Fitting a nanobody to a carrier domain

The site on this target, a carrier domain-containing protein from Pseudomonadota, mixes greasy helical side chains with acidic ones. A binder has to cover nonpolar surface without stranding the nearby carboxylates away from water or a polar partner.

Target sequence: MQEFYEGLAEILEVAPETIKPELTLEEEQWDSMAIISCVALIDEVYGQLISGSSLTGCKTVADIQNLISKSM

Starting nanobody: EVQLVESGGGLVQPGGSLTLSCAASGFTFSSSVMAWYRQAPGKKRELVAGIDSRGLTTYMDSVKGRFTISRDNAKNSVYLQMNSLRAEDTAVYYCATFNLLSSRWKKVWGQGTLVTVSS

Modelled complex:
């Protein structure tokens, strides 16, 4: 979980402490590069392949975490 | 030590073509996300194209159909084929990676290569 938050903070270019389930994924930050980077992050951290199209639909960090939980 | 070295920039006429190369070292290239960004004078850096470890690509709208990103894992290299170049494509082009480095996820940037599209 902490490794995922640190990686996501790097993707979104924010401090790791701001990563919380309720944090919104702003369109300016949640672009195509962020999405493919997040696919790579989830694969490395959790060993799961989440589709980029599923990630495109996420509005908050919690939405991403829910996708990860369902794959477990 | 992580290094990204861009090459292939230069002066080209509108409608011309150019291939940029980025040689990578110091990390596991085959599992990386690689990208090309560009920055024109007085403008913010913008994503041009990206490619993940499986070959999934993404492009900014203004370059779709004109630019192609590719990777060669055997050569630790990523390429940007630029066709039908326009004056607005003039910029410094940067190779970048998002990867796990020394137990931390990081974005790393190259030094850039200048592409000038002019008559």
């Amino acid at each position: 979980m902490q490794e995922f938050y640190e990686g996501l903070a790097e993707i979104l270019e924010v401090a790791p402490e701001t990563i919380k389930p309720e944090l919104t994924l702003e369109e300016e930050q949640w672009d195509s590069m962020a999405i493919i980077s997040c696919v790579a992050l989830i694969d490395e951290v959790y060993g799961q392949l989440i589709s980029g199209s599923s990630l495109t639909g996420c509005k908050t960090v919690a939405d991403i975490q829910n996708l990860i939980s369902k794959s477990m | 030590e992580v290094q990204l070295v861009e090459s292939g920039g230069g002066l080209v006429q509108p409608g011309g073509s150019l291939t940029l190369s980025c040689a990578a070292s110091g990390f596991t290239f085959s599992s990386s996300v690689m990208a090309w960004y560009r920055q024109a004078p007085g403008k913010k850096r913008e994503l041009v194209a990206g490619i993940d470890s499986r070959g999934l690509t993404t492009y900014m709208d203004s370059v779709k159909g004109r630019f192609t990103i590719s990777r060669d894992n055997a050569k630790n290299s990523v390429y940007l084929q630029m066709n039908s170049l326009r004056a607005e494509d003039t910029a410094v082009y940067y190779c970048a990676t998002f990867n796990l480095l020394s137990s931390r996820w990081k974005k790393v940037w190259g030094q850039g290569t200048l592409v000038t599209v002019s008559s």

All structures here are predictions, and each outcome is computed from the modelled interface rather than measured. Numbering runs sequentially along each chain and follows no antibody scheme.

At the start, binder V33 and A35 in CDR1 gather around target M33 with framework residues Y37 and L47. Binder T58 in CDR2 meets target S32, while CDR3 contributes F98, W105 and K107. This design is the current lead until a trial improves on it.

Trial 1, K106H in CDR3, is predicted to destabilize the complex. The lysine only grazes target E10, and the variant cannot be placed reliably, so the contacts do not explain the loss.

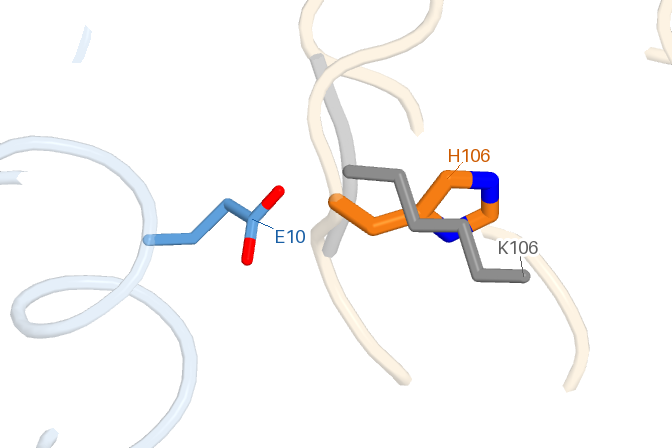
K106H near target E10, with the old side chain in gray, the new one in orange and the target in blue. Only one of the repeated predictions is pictured each time, with dashes for its possible hydrogen bonds; the description keeps to bonds found in a majority of the models.

Trial 2 makes the swap V33Q, which is predicted to destabilize the complex. Valine rests against target M33 and I36. A longer, polar glutamine may fit poorly there with the binder's present neighbouring residues, though its position is uncertain.

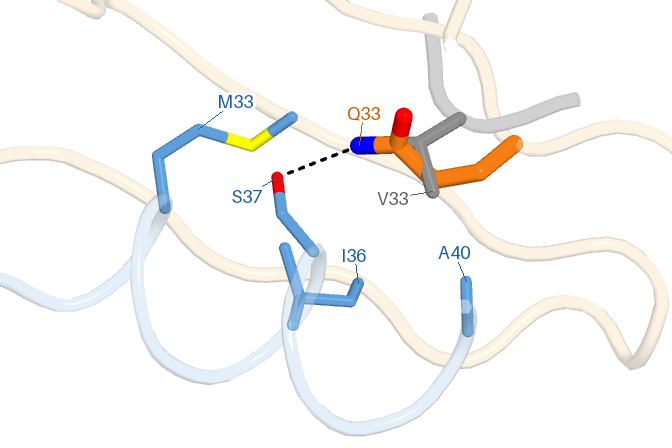
V33Q with target M33, I36, S37 and A40.

In trial 3, R54K/T58N/F98Y/L100G is predicted to destabilize the complex. Binder R54 and L100 hardly reach the target, but T58 hydrogen-bonds to target S32 and F98 lies against target E10, I11 and S37. Disturbing these two is a plausible cost, but no dependable structure emerges to test that.

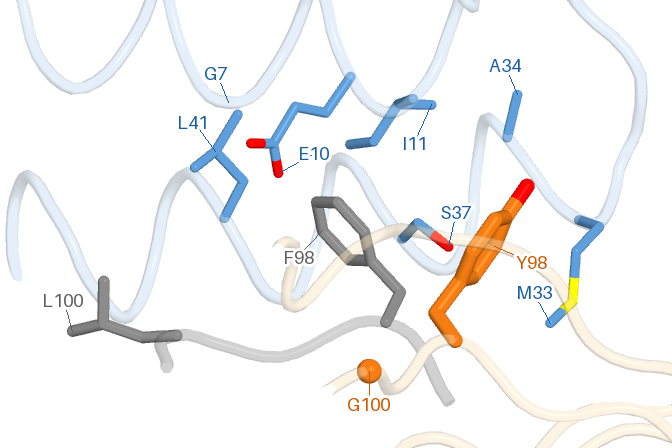
F98Y and L100G with target residues including E10, I11 and S37.

Trial 4 tries T58L, and the prediction is a less stable complex. Leucine is bulkier than threonine and has no hydroxyl, so it presumably forfeits the hydrogen bond to target S32.

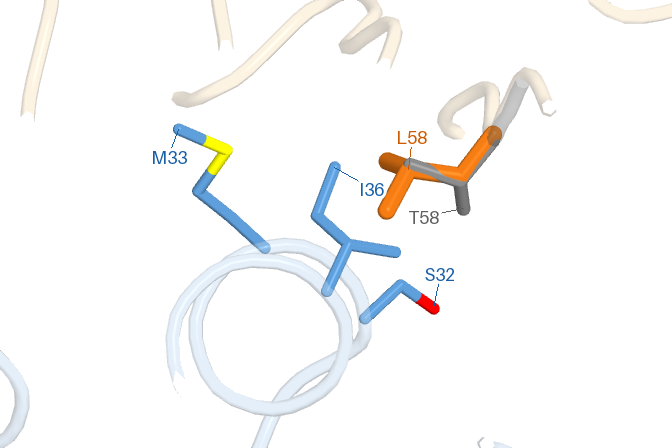
T58L laid onto the earlier pose, with target S32, M33 and I36.

The pair A35I/F98Y, in trial 5, is predicted to destabilize the complex. Isoleucine may crowd target M33 where alanine fits, and tyrosine adds a hydroxyl to a ring lying on target I11. Without a trustworthy pose, either could be responsible.

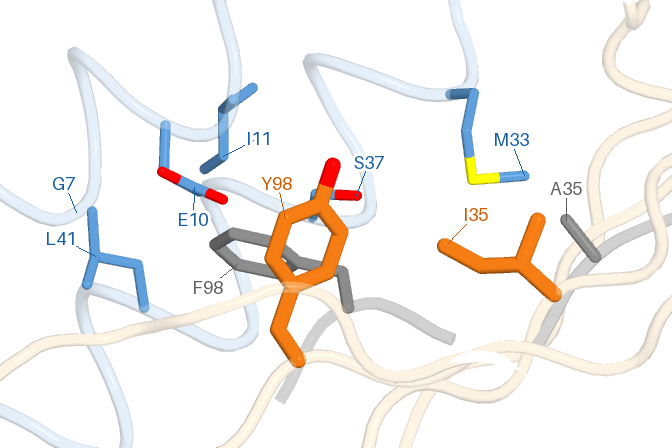
A35I and F98Y with target residues including I11, M33 and S37.

Trial 6, L56Y/L100K, is predicted to stabilize the complex. In CDR2, L56 has no lasting contact, whereas tyrosine reaches target I36. In CDR3, L100 merely brushes target E44, whereas lysine lies along it and forms salt bridges with both E3 and E44 of the target. A ring on a nonpolar side chain and a positive charge between carboxylates both make chemical sense, though their shares cannot be separated. Both swaps enter the current lead.

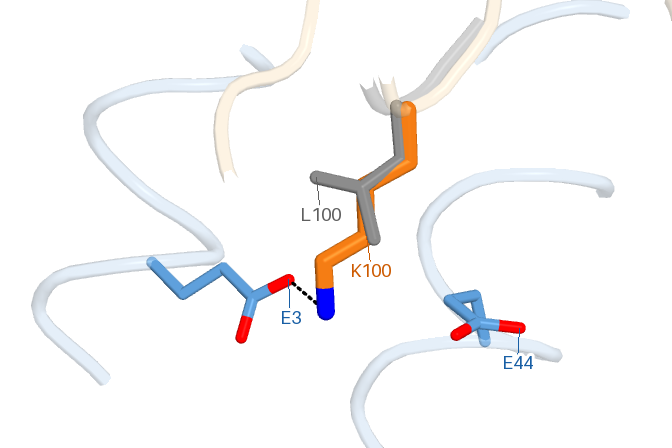
L100K with target E3 and E44.

Trial 7 combines Y56R/T58D/K100L/K107L and is predicted to destabilize the complex severely. Binder K107 forms a salt bridge with target E13 and a hydrogen bond to the backbone of target I11. Removing it along with K100 probably leaves several target glutamates unpartnered. Charges also replace the side chains touching target I36 and S32, and the variant finds no convincing placement.

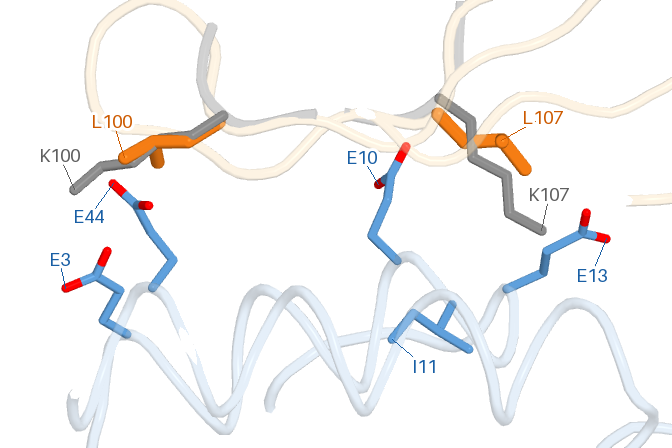
K100L and K107L with target E3, E10, I11, E13 and E44.

For W105L, in trial 8, the prediction is a greatly destabilized complex. In the current lead, this tryptophan spans target G7, L41 and E44 and hydrogen-bonds to target E3. Glycine leaves room on a helix for a broad, flat ring. Leucine likely covers that space poorly, and its side chain cannot donate a hydrogen bond.

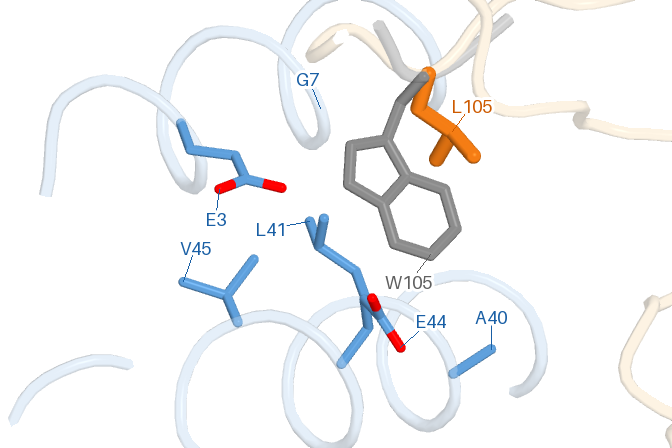
W105L laid onto the earlier pose, with target residues including E3, G7, L41 and E44.

Trial 9, R54Y in CDR2, leaves predicted stability essentially unchanged. Arginine skims target V39 and L49, while tyrosine leans on L49 and hydrogen-bonds to target D43. New contacts need not bring a net gain, perhaps because they replace interactions with water. The swap is not kept.

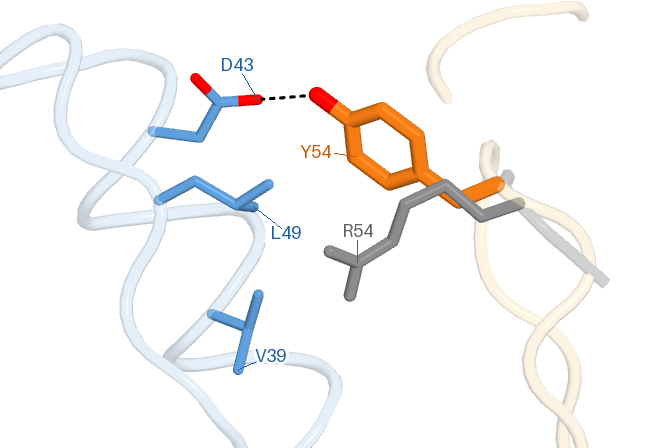
R54Y with target V39, D43 and L49.

In trial 10, G50V/I51W/F98Y/W105S is predicted to destabilize the complex sharply. CDR2 residues G50 and I51 scarcely touch target I36, and both gain bulk. The resulting pose is uncertain. Given trial 8, losing the tryptophan at binder position 105 may be enough, although the other swaps could contribute.

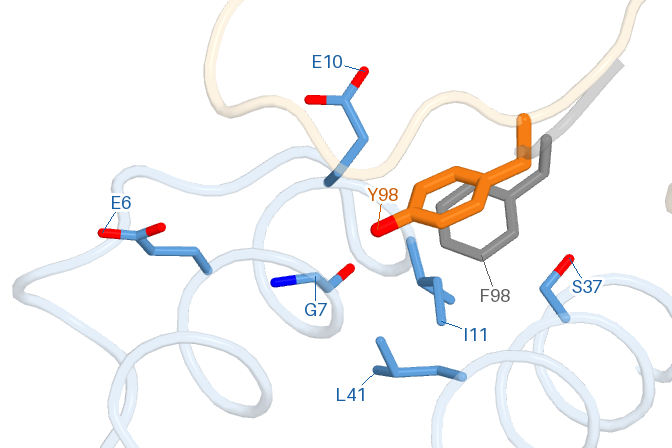
F98Y laid onto the earlier pose, with target residues including E10, I11 and S37.

Trial 11 brings V33L/R54F/T58K/K107L, predicted to destabilize the complex greatly. It removes the binder hydroxyl serving target S32 and the charge serving target E13, and enlarges the side chain beside target M33 and I36. Any of these might matter, and there is no reliable model to distinguish them.

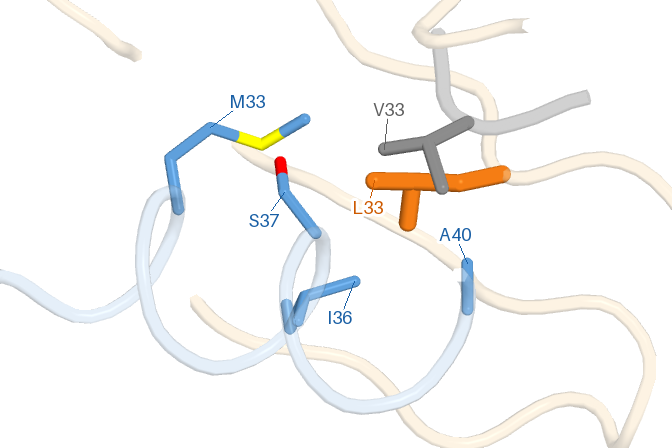
V33L with target M33, I36, S37 and A40.

Trial 12, A35L, is predicted to destabilize the complex. Alanine's methyl group already touches target M33. Together with trial 5, this suggests there is little room for anything larger.

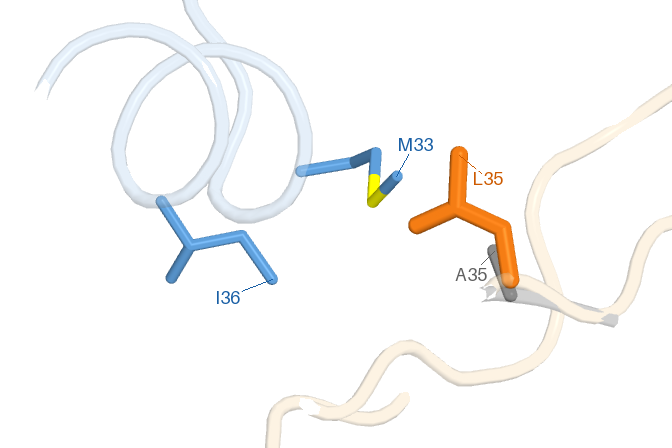
A35L laid onto the earlier pose, with target M33 and I36.

Trial 13 combines V33Q/G50A/T57I/K106R and is predicted to stabilize the complex greatly. Binder Q33 keeps valine's contacts with target M33 and I36, and A50 adds a methyl group against target M33. Binder position 57 stays off the interface, and R106, like the lysine, only grazes target E10. In the framework, Y37 gains a hydrogen bond to target D31 and K44 meets target E28. Meanwhile, binder T58 loses its hydrogen bond, and K107 loses its salt bridge and its packing against target I11.

Tighter enclosure of the methionine is a reasonable explanation, but no trial isolates G50A. Since V33Q alone is unfavourable in trial 2, its effect may depend on its neighbours or be outweighed here. All four swaps join the current lead.

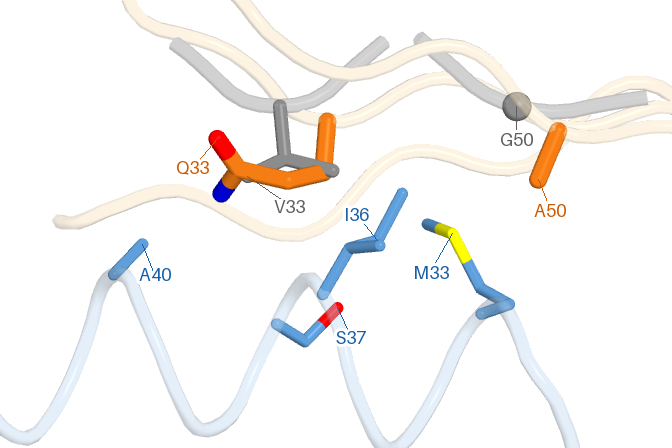
V33Q and G50A with target M33, I36, S37 and A40.

With R54G/R106K, trial 14 is predicted to destabilize the complex. Glycine gives up a faint touch on target L49, position 106 still just brushes target E10, and binder K107 even regains its salt bridge to target E13. These contacts do not account for the result, though glycine could loosen CDR2.

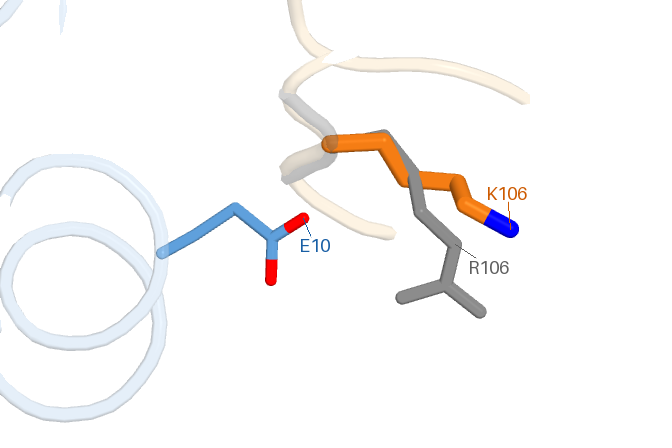
R106K near target E10.

In trial 15, Q33L/K100Y is predicted to destabilize the complex severely. Leucine still contacts target M33 and I36 and adds S37, but tyrosine hardly reaches target E3, and the salt bridges to target E3 and E44 vanish. Framework contacts with target D31 and E28 also disappear. The lost charge is a likely contributor, although the swaps are not tested separately.

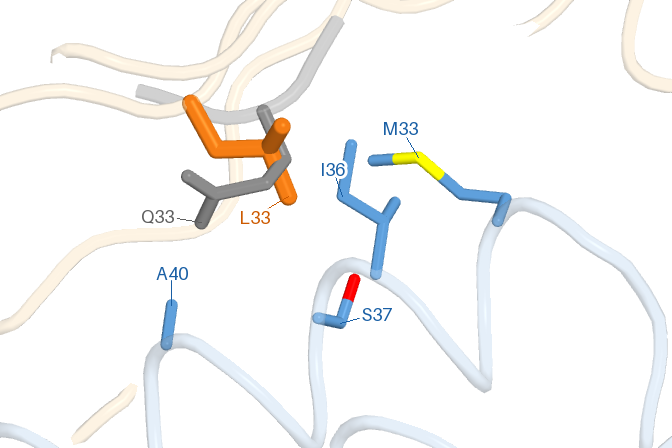
Q33L with target M33, I36, S37 and A40.

Trial 16, L101I in CDR3, is predicted to stabilize the complex. Neither side chain holds a steady contact with the target, so any explanation is indirect: isoleucine, branched close to the backbone, may help shape the loop carrying K100 and W105. The swap is kept.

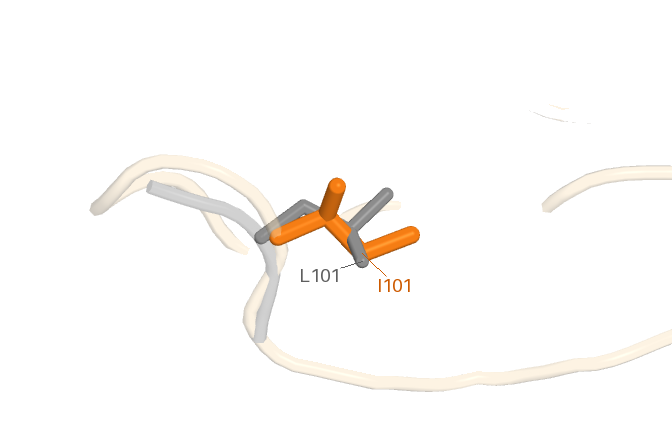
L101I, with no target residue close enough to be drawn.

The best design overall carries V33Q/G50A/L56Y/T57I/L100K/L101I/K106R. Its interface is confidently modelled, and its complex is predicted to be far more stable than the starting one.

Final sequence: EVQLVESGGGLVQPGGSLTLSCAASGFTFSSSQMAWYRQAPGKKRELVAAIDSRGYITYMDSVKGRFTISRDNAKNSVYLQMNSLRAEDTAVYYCATFNKISSRWRKVWGQGTLVTVSS

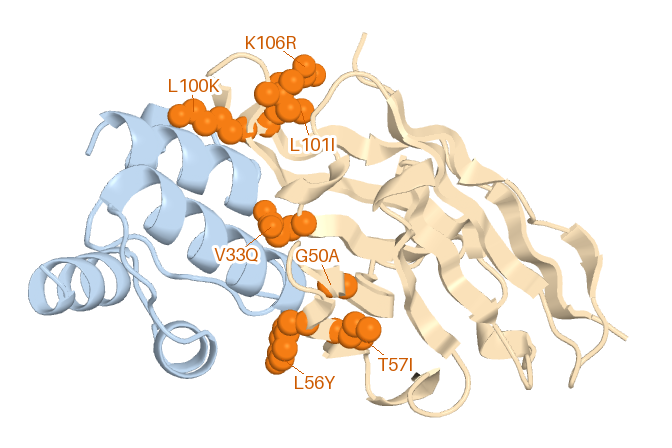
The whole final complex, with the target in pale blue, the binder in pale orange and the changed side chains as orange spheres.

The predictions favour a binder that closely surrounds target M33, using small side chains at A35 and A50 alongside Q33, Y37 and L47. Next to this pocket, binder Y56 covers target I36, T58 rests on target S32, and Y37 offers a hydrogen bond to target D31. In CDR3, they favour aromatic surface, with F98 against target I11 and S37 and especially W105 across target G7, L41 and E44. The acidic residues suit positive partners: in the final model, binder K100 pairs with target E3, and framework K44 and R45 pair with target E28 and E13. The swaps to avoid are those that add bulk at binder position 35, shrink W105, or put leucine at 58 or histidine at 106. F98Y and removal of the charge at 100 or 107 also look unfavourable, though that evidence comes only from combined swaps.